# Fitting a nanobody to the loops of a copper-binding protein

A protein surface made mostly of loops poses a mixed chemical problem. At this site on a copper-binding protein from Alphaproteobacteria, oily phenylalanine rings sit among serines, histidines and exposed backbone. A binder has to cover the nonpolar parts without stripping water from polar groups and leaving them unpartnered.

The target sequence is: MTRSESLMLASLALTFPAATLAGQPDWSHPMPVHVDLSSFKFAPATIRLKAGQPVLLHLVNASSGGHDFTAKDFFAAASVRSSDAAKISKGSIEVAGHQSAEVALVPKAGRYSLRCSHAFHSTLGMKGTILVQ

The binder is a nanobody of 118 residues, which starts as: EVQLVESGGGLVQPGGSLTLSCAASGSTFSRKSFAWYRQAPGKKRELVAGILYDGVIGRADSVKGRFTISRDNAKNSVYLQMNSLRAEDTAVYYCAVSLPQHPGYVHWGQGTLVTVSS

Structure prediction before any mutation:
């Protein structure tokens, strides 16, 4: 025997991921967070989240017109699940009429502006706040 | 390309009424969202009322109950009915348009002056 002990060692390969596992969010049970998009509001208008807690952001547009969820600083600070990253473009999630969207993320502590960037919508009241504590 | 032509501005006494019109050129009027803005001397331009392509309307709190926005897709026109006019309604009124495919873009008309004098 001498040693095929590289194998003992080979057991090691399994342990490499420990750092990765410790560093990754747990996406298995994100807390659901529901937001309705309509003309001209987000409901709720203040979204309260816990810093470091994985959430599943569920955006629902039951209206016939398109809306978006624009929160540039919020998304930039958050850790977004890699499979959902393409749903965010320039700090915004577009939700067509009668559609919904889901994005999993870990929010960072802060107070963030939320608005719809469709022309006229925010000035008609489609604004909100995301408070992450 | 869209062009907007406002009309109907003028001089009116307090408590009077005016109807502003905005004729929009170009195709696909029914797919466009419109708004009226106003700018008083020395003030920032402010939204007065908006009407989306699906017919949903909104109005600034300062004009609720007095102003009504409407559209006529057959005439490619947007209207602002202004009732119970006050001196503070004196401003240049601008028609504005947005396109569904360019949701953040706003194109402006030249404006029409409304003067409410007592």
């Amino acid at each position: 025997m001498t040693r095929s002990e590289s194998l003992m060692l080979a057991s090691l390969a399994l342990t490499f991921p420990a750092a990765t596992l410790a560093g990754q969010p747990d996406w298995s049970h994100p807390m659901p967070v529901h937001v309705d998009l309509s003309s001209f509001k987000f409901a709720p208008a203040t979204i309260r989240l816990k810093a470091g807690q994985p959430v599943l952001l569920h955006l629902v547009n039951a209206s016939s017109g398109g809306h978006d969820f624009t929160a540039k600083d919020f998304f930039a600070a958050a850790s977004v699940r890699s499979s959902d990253a393409a749903k965010i473009s320039k700090g915004s999630i577009e939700v067509a009429g009668h559609q919904s969207a889901e994005v999993a993320l870990v929010p960072k502590a802060g107070r963030y502006s939320l608005r719809c960037s469709h022309a006229f919508h925010s000035t008609l009241g489609m604004k909100g706040t995301i408070l992450v504590q | 390309e869209v062009q907007l032509v406002e009309s109907g501005g003028g001089l009116v006494q307090p408590g009077g009424s005016l109807t502003l019109s905005c004729a929009a050129s170009g195709s696909t009027f029914s797919r466009k969202s419109f708004a009226w803005y106003r700018q008083a001397p020395g003030k920032k331009r402010e939204l007065v009322a908006g009407i989306l392509y699906d017919g949903v309307i909104g109005r600034a709190d300062s004009v609720k109950g007095r102003f009504t926005i409407s559209r006529d897709n057959a005439k490619n026109s947007v209207y602002l009915q202004m009732n119970s006019l006050r001196a503070e309604d004196t401003a240049v009124y601008y028609c504005a348009v947005s396109l569904p495919q360019h949701p953040g873009y706003v194109h402006w008309g030249q404006g029409t002056l409304v003067t409410v004098s007592s």

Each mutant is compared with the parent sequence, meaning the best design up to that point. CDR1, CDR2 and CDR3 are the nanobody's binding loops. All structures and changes in binding described here are computed predictions, and none has been checked by experiment.

## 1. What does an added methyl group do in G58A?

The mutant ranks worse, so glycine stays. Gly58, in the binder's CDR2, only grazes the target's Phe40 and Leu124, and with alanine there the complex cannot be modelled reliably. The position may lack room for a side chain, or may need a backbone shape that glycine adopts more easily.

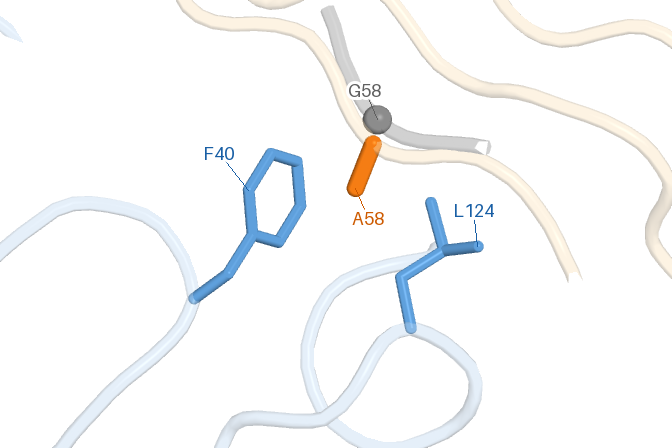
G58A beside target Phe40 and Leu124, with the old side chain in gray, the new one in orange and the target's residues in blue. Only one of the repeated predictions is pictured each time, with dashes for its possible hydrogen bonds; the text follows the consensus of the predictions, so the two can differ.

## 2. How does a small polar side chain fare in L52S?

Predicted binding is about the same, and the parent sequence is kept. Leu52 in CDR2 rests against the target's Phe40 and His121, while serine reaches only Phe40. The binder's Val56 shifts from target Phe40 to Ser39, and its Asp54 loses a hydrogen bond to target Ser64. Leucine's bulk appears dispensable.

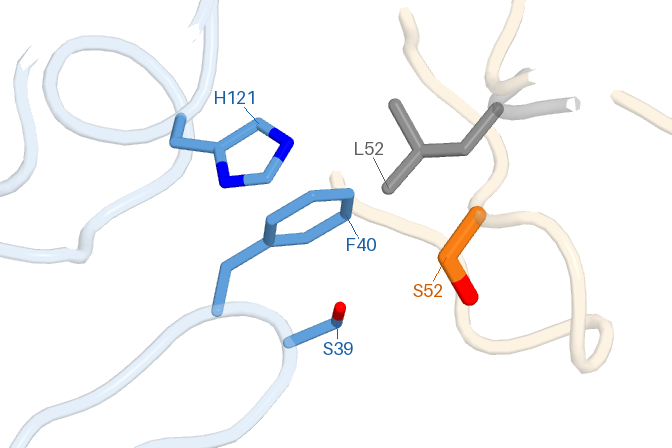
L52S with target Ser39, Phe40 and His121.

## 3. What about a negative charge there, with L52D?

The modelled interaction gets far stronger, and L52D enters the parent sequence. Where leucine offers only nonpolar contact, aspartate hydrogen-bonds to the target's Ser39 and His67 while still touching Phe40. Nearby, the binder's Ser33 gains a hydrogen bond to target His121, and its Tyr53 settles against target Ser64 and Gly65.

Some contact with the target's Phe40 and Phe120 is lost elsewhere. The likely lesson is that this spot has hydrogen-bond donors that a carboxylate can satisfy, whereas leucine lacks the chemistry and serine perhaps the reach.

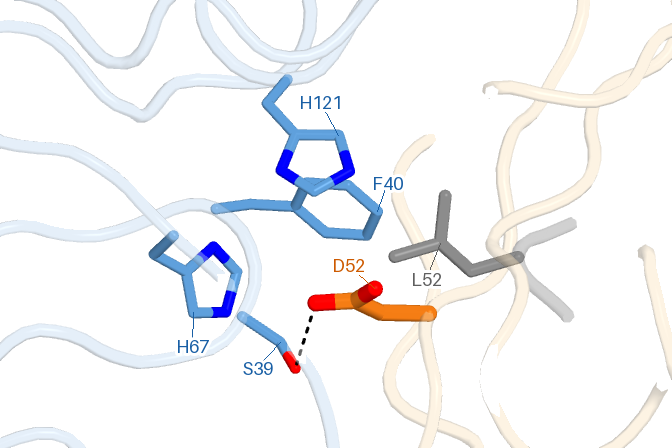
L52D with target Ser39, Phe40, His67 and His121.

## 4. What follows when S98V makes a CDR3 serine nonpolar?

This mutant is predicted to bind far worse. Both residues lie against the target's Ala119 and Phe120, but valine cannot reproduce serine's hydrogen bond to the Ala119 backbone. Contacts made by CDR1 and CDR2 also disappear, so the branched side chain may disturb how the whole nanobody sits. Ser98 stays.

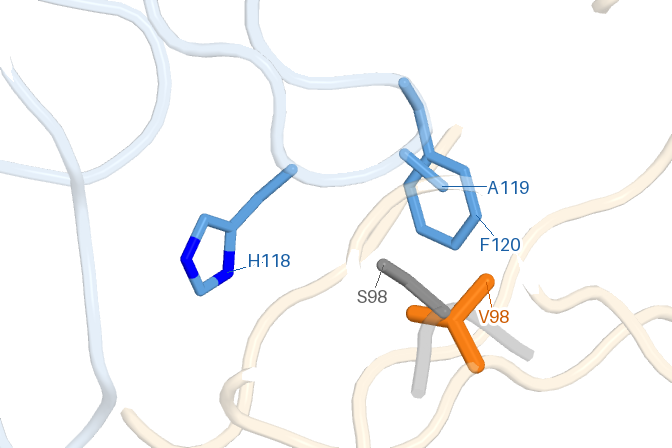
S98V with target His118, Ala119 and Phe120.

## 5. What happens when D54G removes a CDR2 side chain?

The modelled interaction gets weaker. Asp54 hydrogen-bonds to both the backbone and the side chain of the target's Ser64, and glycine makes no lasting contact. CDR3 picks up contacts with target Ala119 and Phe120, but these apparently do not make up for the lost polar anchor, so aspartate is retained.

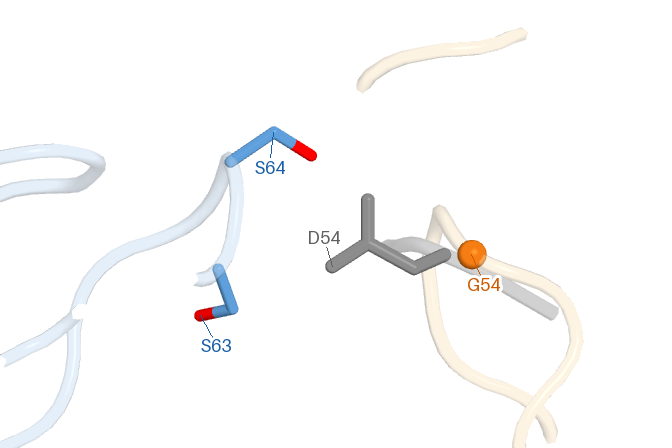
D54G with target Ser63 and Ser64.

## 6. How does Y105K, a ring swapped for a positive charge, compare?

It ranks better, and Y105K joins L52D in the parent sequence. Tyrosine and lysine at this CDR3 position both merely brush the target's Ala119. The binder's Val106 gains contact with target Phe120, while its Ser98 stops resting against Ala119. These small shifts do not clearly explain the gain.

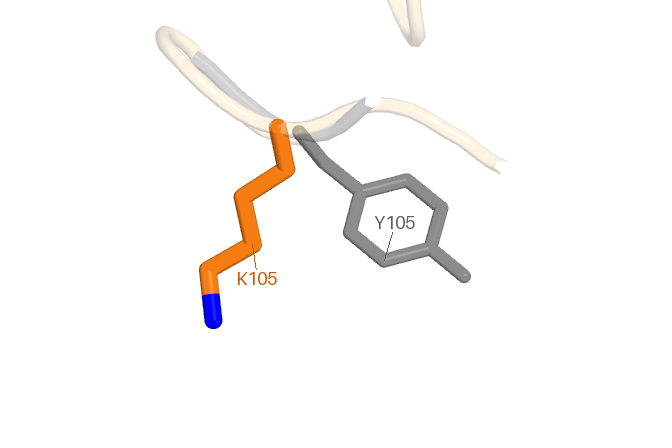
Y105K, with no target residue near enough to be drawn.

## 7. What does another aspartate in CDR2 bring, with Y53D?

The mutant is expected to be a far weaker binder and is set aside. Tyr53 lies along the target from Ser64 to His67, touches His121, and hydrogen-bonds to His118 and the Gly66 backbone. Aspartate bonds to target Ser64 and the Gly65 backbone but covers much less surface. Placing a negative charge between the binder's Asp52 and Asp54 may add to the cost.

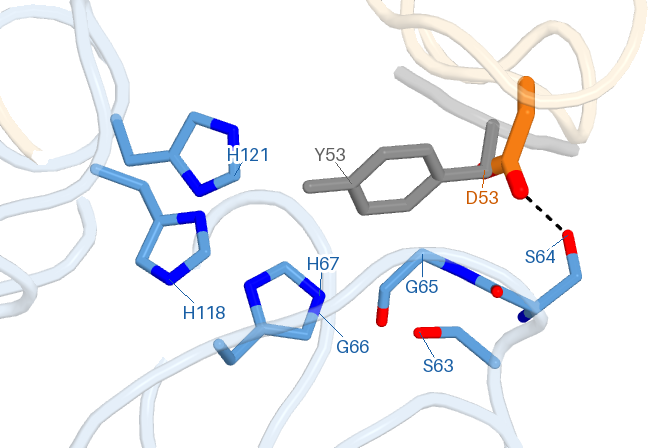
Y53D with target Ser63 through His67, His118 and His121.

## 8. How does position 52 respond to an aromatic ring in D52Y?

It ranks far worse, and Asp52 remains. Aspartate hydrogen-bonds to the target's Ser39 and His67, whereas the tyrosine mutant yields no trustworthy bound arrangement. A large neutral ring probably fits poorly where a compact carboxylate finds partners.

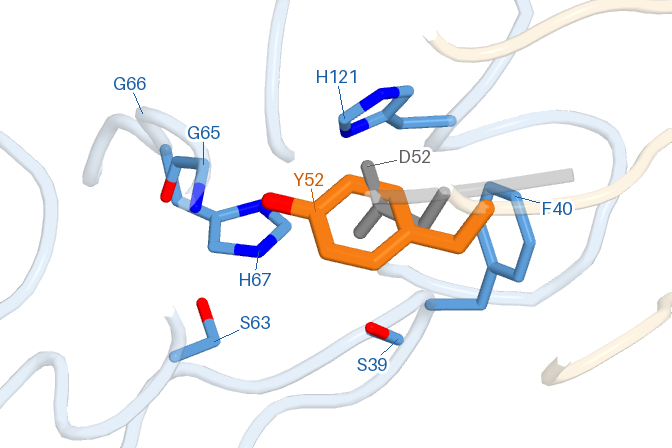
D52Y with nearby target residues, including Ser39, Phe40, His67 and His121.

## 9. What does a longer side chain in CDR1 do, with S33M?

The ranking is essentially unchanged, so serine is kept. Ser33 touches the target's Phe120 and hydrogen-bonds to His121, while methionine lies against both and also reaches Phe40. In CDR3, hydrogen bonds from Ser98 and Gly104 to the target backbone go, and Pro103 bonds to the backbone instead. The gains and losses seem to cancel.

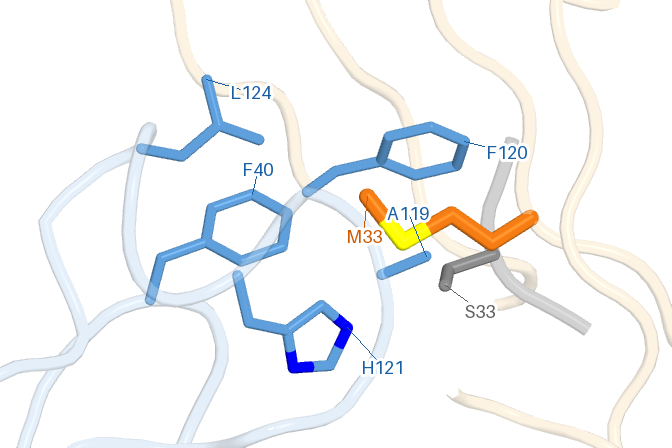
S33M with target Phe40, Ala119, Phe120, His121 and Leu124.

## 10. What is the effect of trimming CDR2 with I51A?

Predicted binding stays about level, and the mutation is not carried forward. Ile51 only skims the target's Phe40, and alanine has no stable contact. The hydrogen bond to target His121 passes from the binder's Ser33 to its Asp52, and its Ser98 loses the bond to target Ala119. Ile51 seems to contribute little directly.

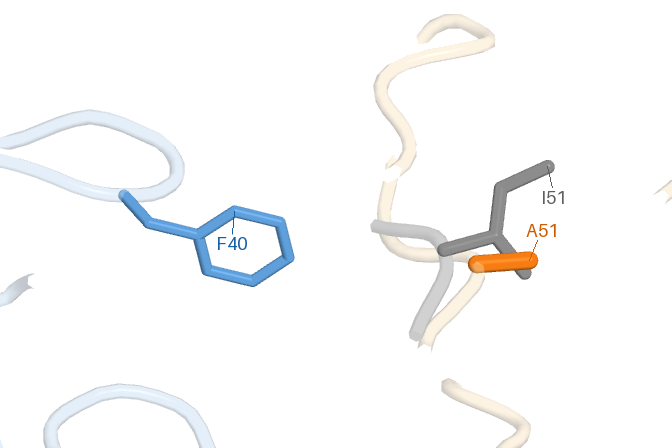
I51A with target Phe40.

## 11. What happens when P100S replaces a CDR3 proline?

The mutant is predicted to bind worse. Pro100 sits against the target's His118, and serine does not hold that contact. The binder's Pro103 now meets His118, evidently without compensating. Proline may matter both as a nonpolar surface and as a restraint on the loop, and it stays.

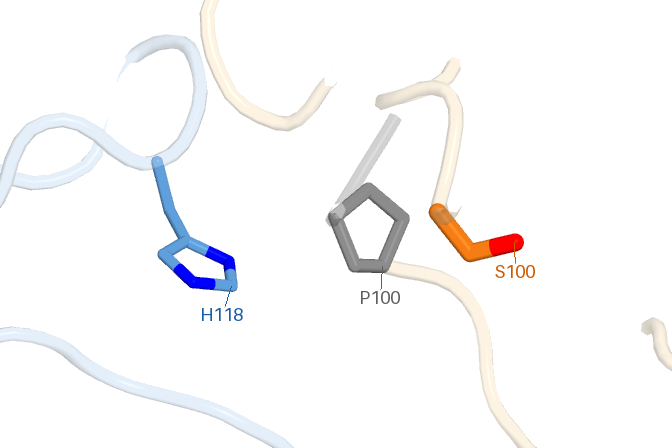
P100S with target His118.

## 12. How does the longer glutamine of P100Q compare?

It also ranks worse than the parent sequence. Glutamine gives up proline's contact with the target's His118 and scarcely reaches Gly66, while the binder's Ser98 loses its bond to target Ala119. With both a short and a long polar residue falling behind, proline's ring looks like the useful feature.

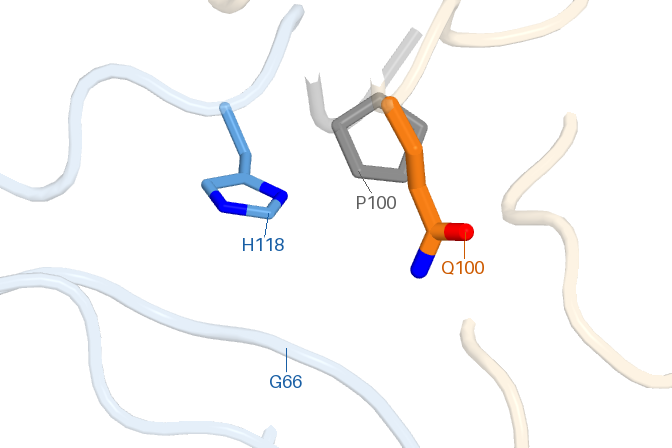
P100Q with target Gly66 and His118.

## 13. What does D54T do by trading a carboxylate for a hydroxyl?

The modelled interaction becomes far weaker, so Asp54 stays. Aspartate holds the target's Ser64 through hydrogen bonds, but the threonine mutant cannot be placed on the target with confidence. Threonine can form such bonds too, which suggests that aspartate's charge or geometry is what counts.

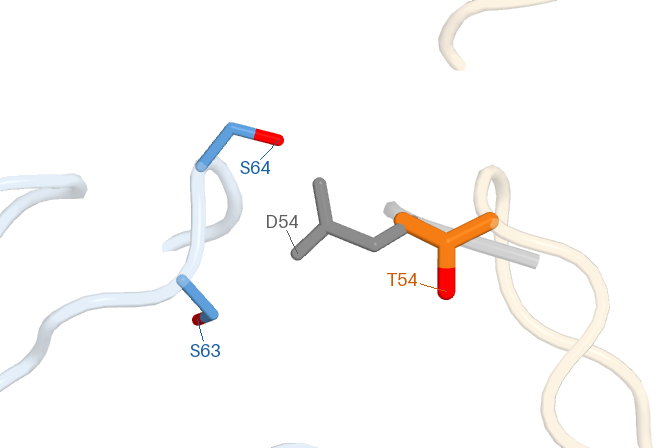
D54T with target Ser63 and Ser64.

## 14. How does a neutral amide fare in Y53N?

A weaker binder is expected, and the mutation is dropped. Tyrosine's broad contact with the target shrinks to a faint touch on Ser64 and Gly65, and the binder's Asp52 leaves target Phe40. Since asparagine is uncharged, charge alone is unlikely to explain the losses at this position.

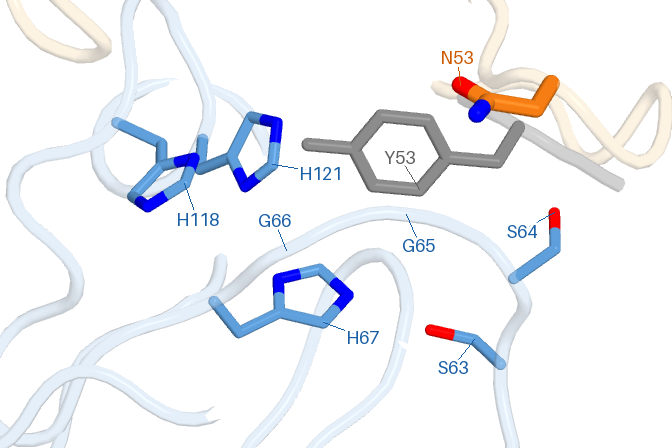
Y53N with target Ser63 through His67, His118 and His121.

## 15. What about keeping a hydroxyl without the ring, in Y53S?

This mutant ranks worse as well. Serine hydrogen-bonds to the target's Ser64 and the Gly65 backbone, but lacks tyrosine's reach to Gly66 and the histidines. As with aspartate, local hydrogen bonds seem a poor substitute for a larger nonpolar surface. The parent sequence is unchanged.

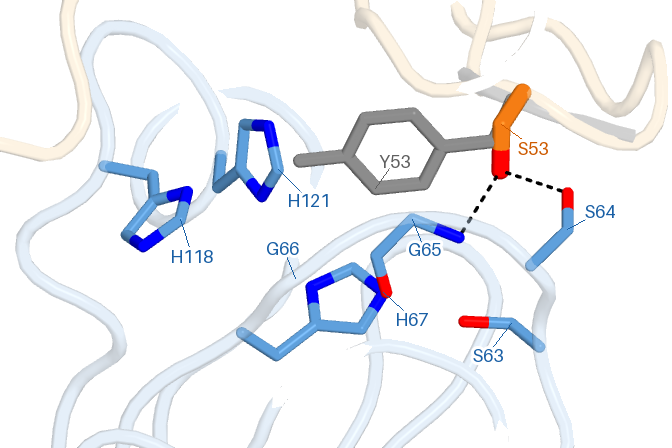
Y53S with target Ser63 through His67, His118 and His121.

## 16. What happens with no side chain at all, in Y53G?

Binding is predicted to be far worse, and glycine is not adopted. Of tyrosine's contacts, only a glancing approach to the target's Ser64 is left. The binder's Ser33, Asp52 and Ser98 lose contacts too. Glycine probably leaves this surface uncovered and may also loosen CDR2.

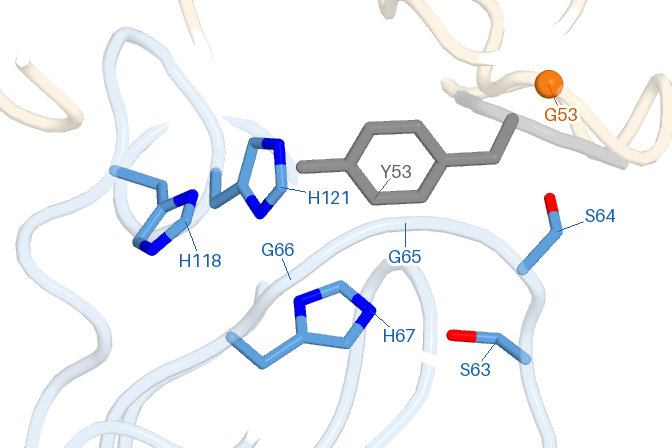
Y53G with target Ser63 through His67, His118 and His121.

## 17. How does an aliphatic side chain fare in Y53L?

The mutant is predicted to bind better, and Y53L joins L52D and Y105K in the parent sequence. Leucine rests on the target's Ser64 and Gly65, giving up tyrosine's hydrogen bonds and histidine contacts. The binder's Ser33, Asp52 and Ser98 lose the same contacts as in Y53G, so those losses cannot by themselves decide the ranking.

The contacts alone do not explain the gain. One reading that fits every variant here is that the position favors nonpolar bulk, which tyrosine supplies and leucine supplies more compactly, with no hydroxyl to pull out of water.

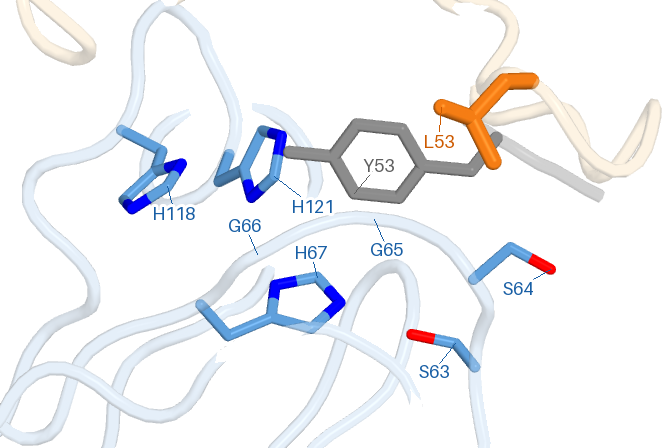
Y53L with target Ser63 through His67, His118 and His121.

## 18. What does reversing a charge do in D54K?

The mutant ranks far worse, and aspartate is kept. Asp54 hydrogen-bonds to the target's Ser64, while lysine gives no dependable model of the complex. Its long, positive side chain cannot accept hydrogen bonds. Together with glycine and threonine, it points to a preference for a short carboxylate.

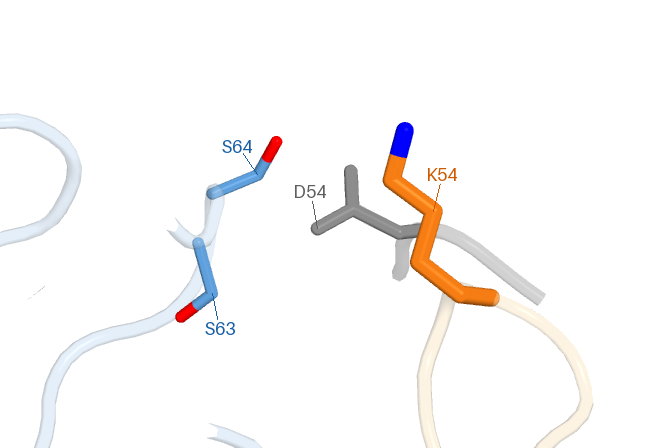
D54K with target Ser63 and Ser64.

## What this target wants from a binder

The best design of the series is L52D+Y53L+Y105K. It ranks far better than the start, and its interface is predicted with confidence.

Its sequence is: EVQLVESGGGLVQPGGSLTLSCAASGSTFSRKSFAWYRQAPGKKRELVAGIDLDGVIGRADSVKGRFTISRDNAKNSVYLQMNSLRAEDTAVYYCAVSLPQHPGKVHWGQGTLVTVSS

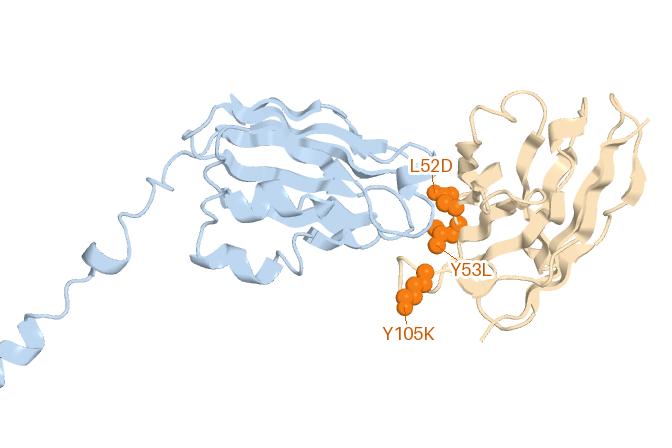
The whole final complex, with the target in pale blue, the binder in pale orange and the side chains that differ from the start as orange spheres.

The predictions favor a CDR2 with a nonpolar residue between two short acidic ones. The binder's Asp52 hydrogen-bonds to target Ser39, its Leu53 covers target Ser64 and Gly65, and its Asp54 bonds to the backbone and side chain of Ser64. The binder's Val56 adds contact with Ser39.

The target's Phe120 is covered by the binder's Ser33, Ala35 and framework residue Leu47, which also meets Thr123 and Leu124 on a target helix. Of these binder positions only 33 is varied, and it tolerates methionine. In CDR3, Pro103 lies against target His118 and forms a backbone hydrogen bond with Ala119. The predictions also prefer serine at 98, proline at 100 and lysine at 105, although none is among the final design's main contacts.

The changes to avoid, according to the models, are an aromatic ring at 52, glycine or a small polar residue at 53, loss of the carboxylate at 54, alanine in place of Gly58, valine at 98 and a polar replacement for Pro100. Matching each side chain's size and chemistry to its own patch of the target appears to matter more than adding contacts.